Target, a probable beta-hydroxyacyl-ACP dehydratase from Planctomycetota: MTIAPKMAFDTGMNTPNDSTETRQLGPKDIEAKIPHRAPMLLLDEVVEITENTLHARKTFSADEFFVQGHFPDYPLVPGVIQCECCLQAGAILLSEHTPAVGEFVPVATRMDSVKFKNMVRPGDTVDIHVTLKEQLSNAFFLSGKMLLNGKVTTRLEFACSITQTQPTGSSDSDATS

Starting minibinder, 67 residues: GPSIEVELERVDPRRYVMRLDLRGFDPLTAQLLALLILEAYFPEQGPDTTINIDFFPDGIVDIRVRQ

The two are predicted to dock like this:
């Protein structure tokens, strides 16, 4: 009997299938991992995902709801939207760390050390990087940053917990209280 | 049903404390709603802006802003 790991290590060097390190996700793949949908799904693609890191990308358009009137003479992507991009990237990464069965979604429990360093405008393409630093039970601790042309525009630390997506309108919620 | 209550206090010339009561919203909706409300009250988020947010399970959100 051979302990034949199914992994590329049993033949990985002999059959160079290296797509695992270049896994990319388009919009449909992202929608399969998190519940966000247009216009609230902000990310265009995942460029690379590993066990503890995720690199996503977004090109902002002038038609985005969050730049309408922000500001009429000087359109800017709000810093809080840049934070939301990081939170959504974090949620995608954490989907790799949740049970495959059930309707679980990571939700933010805190945001710390939020800093806005450089402006982002419609037409800009940004890279979003999130790193899972630590997990303690259902609590996850991450760092996130957004880059434009190699410069940080926004960075934060944040924590998430895993919860079921559907606090239902069950019979308990039908009680008059 | 879901409700939105906002309390805002200026604690010194550069610091604000905001409490949101978003009871009844699902957690992801509450998360985004809190960020949009923050944007509405503090639309200028420059390099000197610092933000900390606590999202509580009961739908309370505490936001601290320094500008």
């Amino acid at each position: 009997m051979t302990i034949a790991p199914k992994m590329a290590f049993d033949t990985g060097m002999n059959t160079p299938n290296d797509s695992t390190e270049t896994r990319q996700l388009g919009p449909k793949d992202i929608e399969a991992k998190i519940p966000h949908r247009a216009p609230m799904l902000l990310l265009d693609e995942v460029v690379e995902i590993t066990e503890n890191t995720l690199h996503a990308r977004k090109t902002f358009s002038a038609d985005e709801f969050f730049v309408q009137g922000h500001f009429p003479d000087y359109p800017l992507v709000p810093g809080v939207i840049q934070c939301e991009c990081c939170l959504q990237a974090g949620a995608i990464l954490l989907s790799e760390h949740t049970p495959a069965v059930g309707e679980f979604v990571p939700v933010a429990t805190r945001m710390d050390s939020v800093k806005f360093k450089n402006m982002v405008r419609p037409g800009d393409t940004v890279d979003i990087h999130v790193t899972l630093k630590e997990q303690l039970s259902n609590a996850f601790f991450l760092s996130g940053k957004m880059l434009l042309n190699g410069k940080v525009t926004t960075r934060l630390e944040f924590a998430c917990s895993i919860t079921q997506t559907q606090p239902t309108g069950s019979s308990d919620s039908d009680a008059t209280s | 049903g879901p409700s939105i209550e906002v309390e805002l206090e200026r604690v010194d010339p550069r610091r604000y404390v905001m409490r949101l009561d978003l009871r009844g919203f699902d957690p992801l909706t509450a998360q985004l709603l809190a960020l949009l409300i923050l944007e509405a009250y503090f639309p200028e988020q420059g390099p000197d802006t610092t933000i900390n947010i606590d999202f509580f399970p009961d739908g309370i959100v505490d936001i601290r802003v320094r500008q």

All structures and binding outcomes below were computed predictions, and none was measured.

## Variant 1

L28->V, in helix 1 of the binder, left predicted binding essentially unchanged, and the starting design was retained. Leucine had rested against target P35, H36, V105 and V107, whereas the shorter valine reached only H36. A few contacts elsewhere also disappeared, so the outcome suggested that full coverage of this patch was not essential.

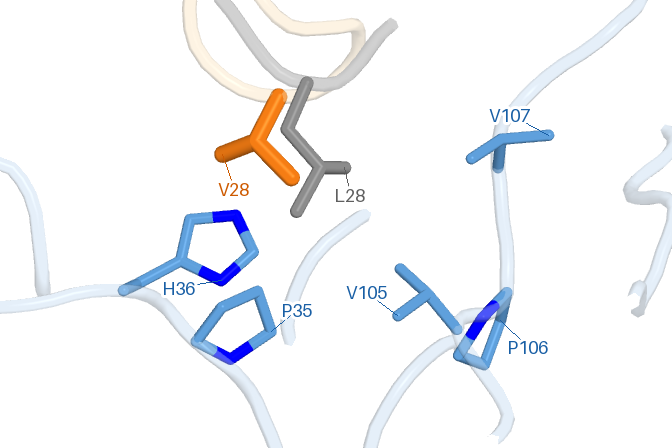
L28->V near target P35, H36, V105 and V107, with the old side chain in gray, the new one in orange and target residues in blue. Dashes in these pictures mark polar contacts in a single prediction; the text goes by what most predictions agree on, which may be fewer bonds.

## Variant 2

With I53->Y in strand 3, predicted affinity fell. Both residues lay against target M111 and shared a backbone hydrogen bond with it. Binder T50 gained a hydrogen bond to target K115, but binder L38 and Q45 lost contacts with target V80, and binder P43 with target F71. The bulkier ring may have shifted the binder's seating.

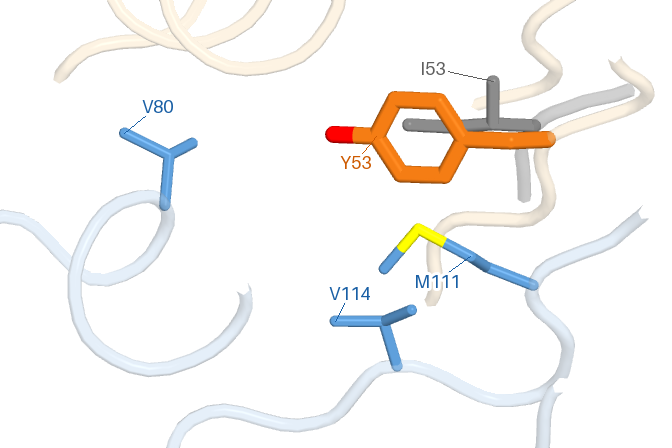
I53->Y with target V80, M111 and V114.

## Variant 3

The loop substitution P43->I ranked worse than the starting design. Proline had touched target F71 while its backbone hydrogen-bonded to target H70; isoleucine made no lasting contact. Binder L38, Q45 and T49 each lost an interaction too, suggesting that the rigid proline helped to shape the loop.

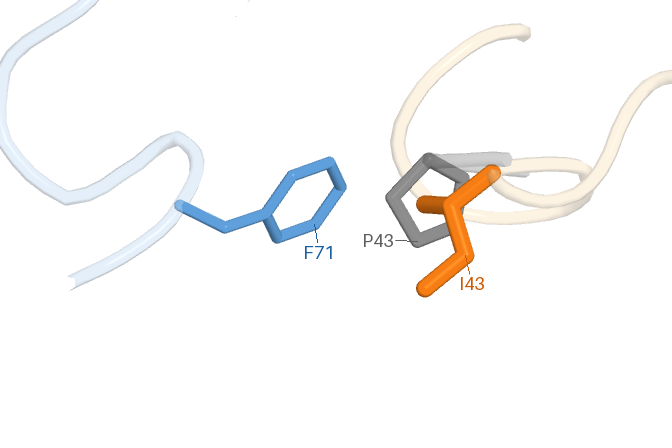
P43->I beside target F71.

## Variant 4

L32->I/F55->H, in helix 1 and strand 3, weakened the modelled interaction. The beta-branched isoleucine lost leucine's contacts with target M40 and E84. Histidine preserved the backbone pairing with target T109 but no longer reached A108 or M111, and several loop contacts were lost. Both sites gave up packing, and their effects could not be separated.

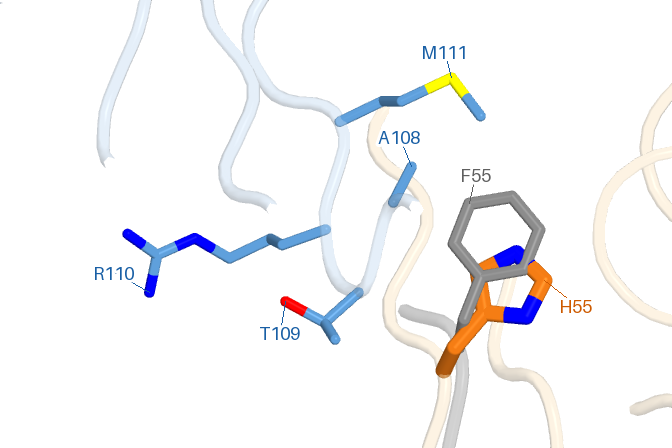
F55->H with target A108, T109, R110 and M111.

## Variant 5

Predicted affinity was lower with F55->K alone. Lysine still touched target T109 and kept the backbone hydrogen bond to it, but phenylalanine's contacts with target A108 and M111 were gone. A flexible, charged side chain was probably a poor replacement for a flat ring on this nonpolar surface.

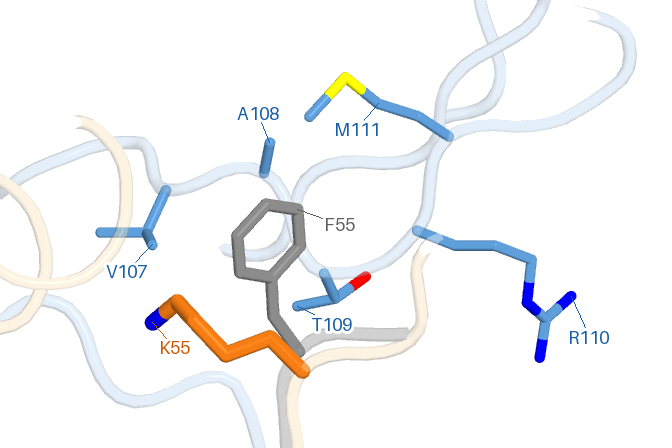
F55->K along the target strand from V107 to M111.

## Variant 6

L35->E, in helix 1, ranked about the same as the starting design and was not carried forward. Leucine had contacted target V80, E84 and M111. Glutamate touched only E84, bringing two negative charges close together. Both effects would ordinarily be unfavorable, so the contacts did not explain this tolerance.

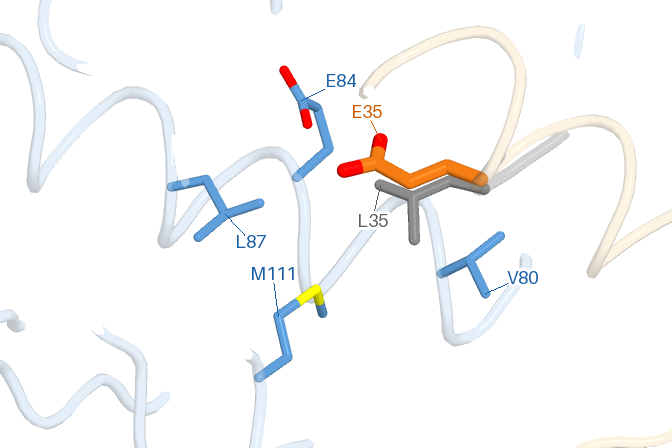
L35->E among target V80, E84, L87 and M111.

## Variant 7

The combination L28->V/F55->M reduced predicted binding. Valine only grazed target H36 and V105, while methionine retained the contacts with target A108, T109 and M111. Two loop contacts were lost, as they had been with L28->V alone. Because that single substitution had been neutral, methionine was the likelier cause, perhaps for lack of a rigid aromatic face, although a joint effect remained possible.

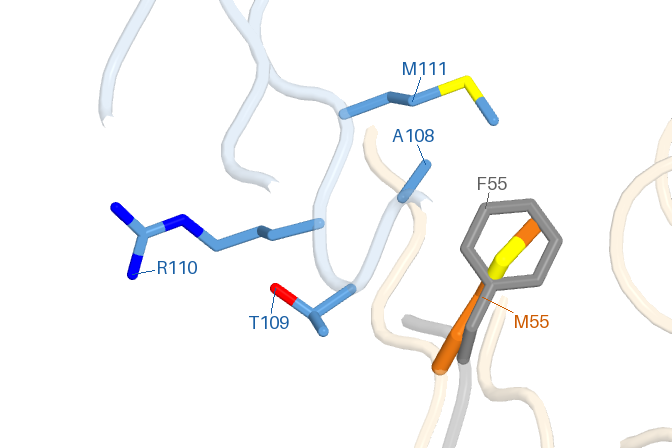
F55->M with target A108, T109, R110 and M111.

## Variant 8

L36->H, in helix 1, ranked far worse. Leucine had made no persistent contact with the target, and the variant could not be placed reliably, so contacts offered no explanation. One possibility was that a polar ring disturbed the hydrophobic packing that positioned the helix.

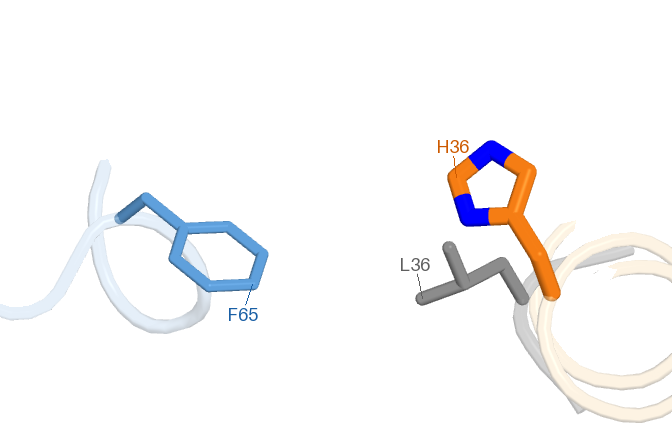
L36->H near target F65.

## Variant 9

The modelled interaction became weaker with F55->Y in strand 3. Tyrosine kept the contacts with target A108 and T109 but lost M111, and binder N52 lost its hydrogen bond to the backbone of target S113. Since only a hydroxyl had been added, the site appeared to disfavor extra length or polarity at the tip of the ring.

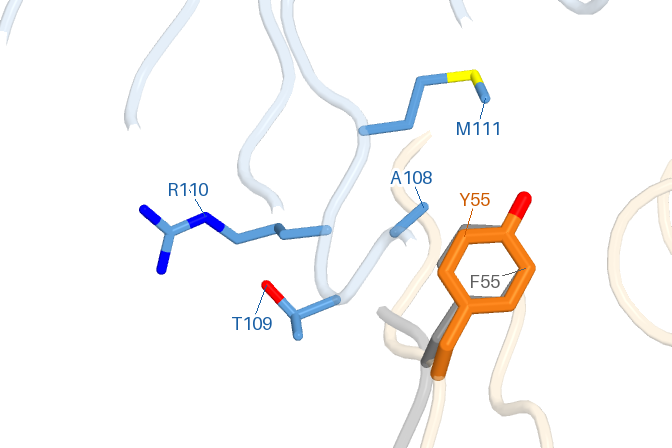
F55->Y beside target A108, T109, R110 and M111.

## Variant 10

Predicted affinity fell sharply with L28->F/I53->Y, in helix 1 and strand 3. No dependable arrangement of the complex emerged, so the new contacts could not be assessed. I53->Y had already been unfavorable alone; a second large ring, where leucine had fitted against target P35, H36, V105 and V107, may have added crowding.

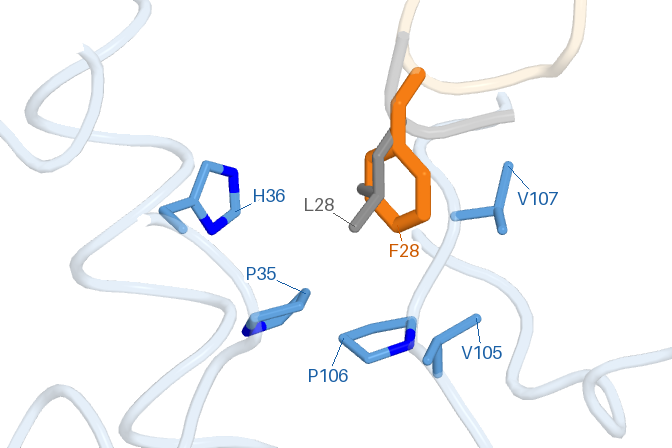
L28->F with target P35, H36, V105, P106 and V107.

## Variant 11

A30->R/E39->D, both in helix 1, improved predicted binding and became the best design so far. Neither alanine nor arginine at position 30 engaged the target consistently. Aspartate, like the longer glutamate, hydrogen-bonded to target H70 and lay against P78 and V80. The contacts therefore did not account for the gain, and neither substitution could be credited alone.

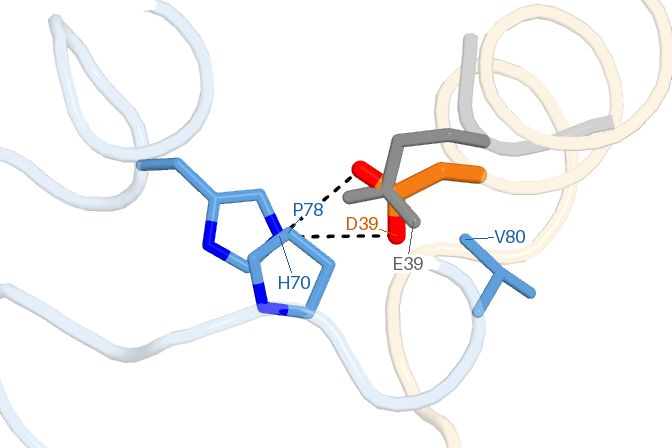
E39->D with target H70, P78 and V80.

## Variant 12

Adding L32->F in helix 1 raised predicted affinity further, and the substitution was kept. In this background leucine had touched only target M40, whereas phenylalanine reached M40, L42, F65, I81 and E84. Better filling of this largely hydrophobic pocket apparently outweighed the loss of two hydrogen bonds, from binder I51 and N52 to the backbone of target V114 and S113.

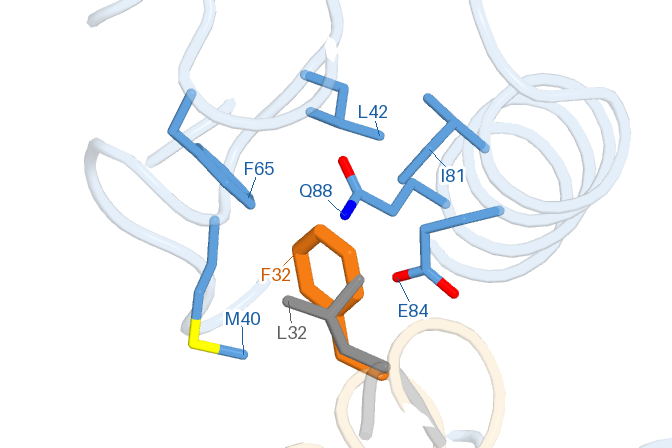
L32->F among target M40, L42, F65, I81 and E84.

## Variant 13

With F55->S in strand 3, the modelled interaction was much weaker than in the best design so far. Serine maintained the backbone hydrogen bond and contact with target T109 but left A108 and M111 uncovered. Strand pairing alone seemed unable to make up for the missing ring.

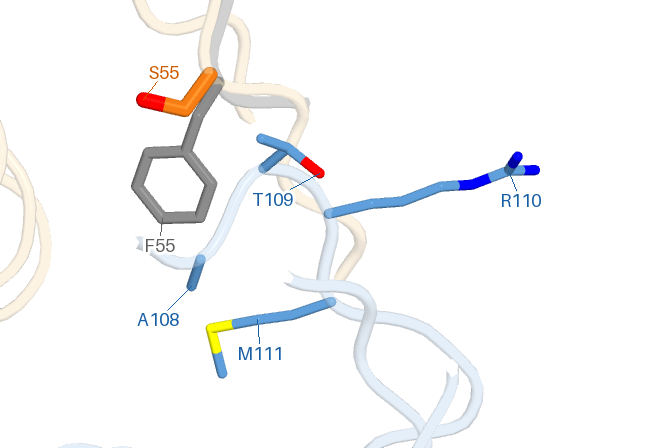
F55->S with target A108, T109, R110 and M111.

## Variant 14

D21->R/Q31->R, in strand 2 and helix 1, made no appreciable difference to predicted affinity and was not adopted. Position 21 had no stable target contact in either form. At position 31, arginine exchanged glutamine's hydrogen bonds to target E84 and the A108 backbone for a salt bridge with E84 and a hydrogen bond to target H36. The hydrogen bonds of binder I51 and N52 returned, while binder L28, F32 and L35 each lost a contact. These gains and losses may have cancelled.

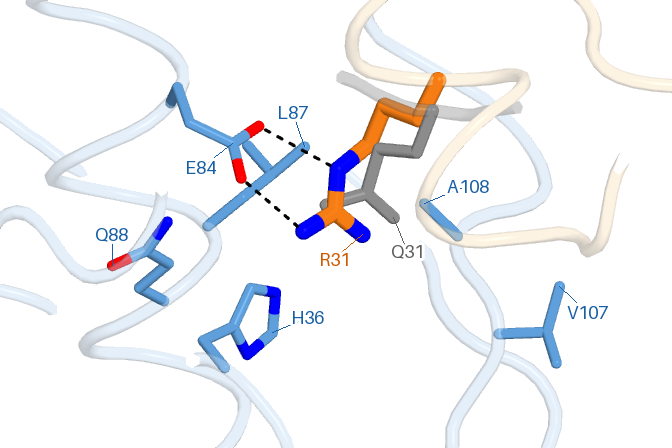
Q31->R with target H36, E84, L87 and A108.

## Variant 15

Q45->M/F56->D, in the loop and strand 3, ranked worse than the best design so far. Methionine stayed against target F116 but, having no side-chain amide, lost the hydrogen bonds to the backbone of target G79 and V80. Binder T49 also parted from target F116. The missing bonds were a plausible cause, although position 56, which made no lasting target contact, could have acted through the binder's fold.

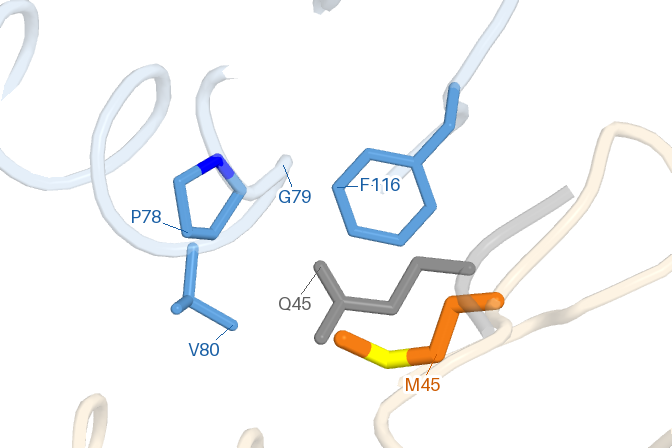
Q45->M with target P78, G79, V80 and F116.

## Variant 16

Predicted affinity rose with I51->L in strand 3, and this substitution was retained. Isoleucine had leaned on target F116, whereas leucine contacted target V114. As the two side chains are equal in size, the gain probably reflected a better fit of leucine's branching to this nonpolar surface.

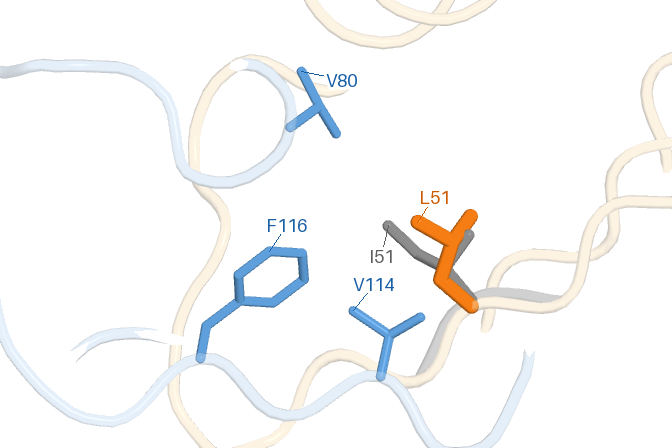
I51->L with target V80, V114 and F116.

## Final design and target preferences

Variant 16 was the best overall. It carried A30->R/L32->F/E39->D/I51->L, ranked far better than the starting design and had a confidently predicted interface.

Final sequence: GPSIEVELERVDPRRYVMRLDLRGFDPLTRQFLALLILDAYFPEQGPDTTLNIDFFPDGIVDIRVRQ

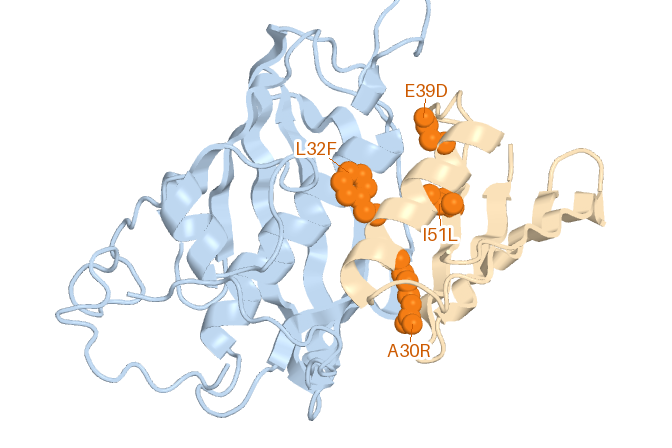
The whole final complex, with the target in pale blue, the binder in pale orange and side chains that differ from the start as orange spheres.

The predictions favored a binder that set a largely hydrophobic helix face against the target and paired a strand with the backbone of target T109 and M111. On the strand, phenylalanine at 55, covering target A108 and M111, outranked every alternative tried, and leucine was preferred to isoleucine at 51 and isoleucine to tyrosine at 53. On the helix, the predictions favored phenylalanine at 32, in the pocket around target M40, F65 and I81, and leucine at 36, which touched target F65 in the final model.

The best design also had an acidic side chain at 39 bonded to target H70, proline at 43 against target F71, and glutamine at 45 bonded to the backbone of target G79 and V80. Binder positions 28, 31 and 35 made contacts but each tolerated a replacement. The predictions argued against small, polar or charged residues at 55, histidine at 36, isoleucine in place of the loop proline, and added aromatic bulk at 53, especially together with phenylalanine at 28.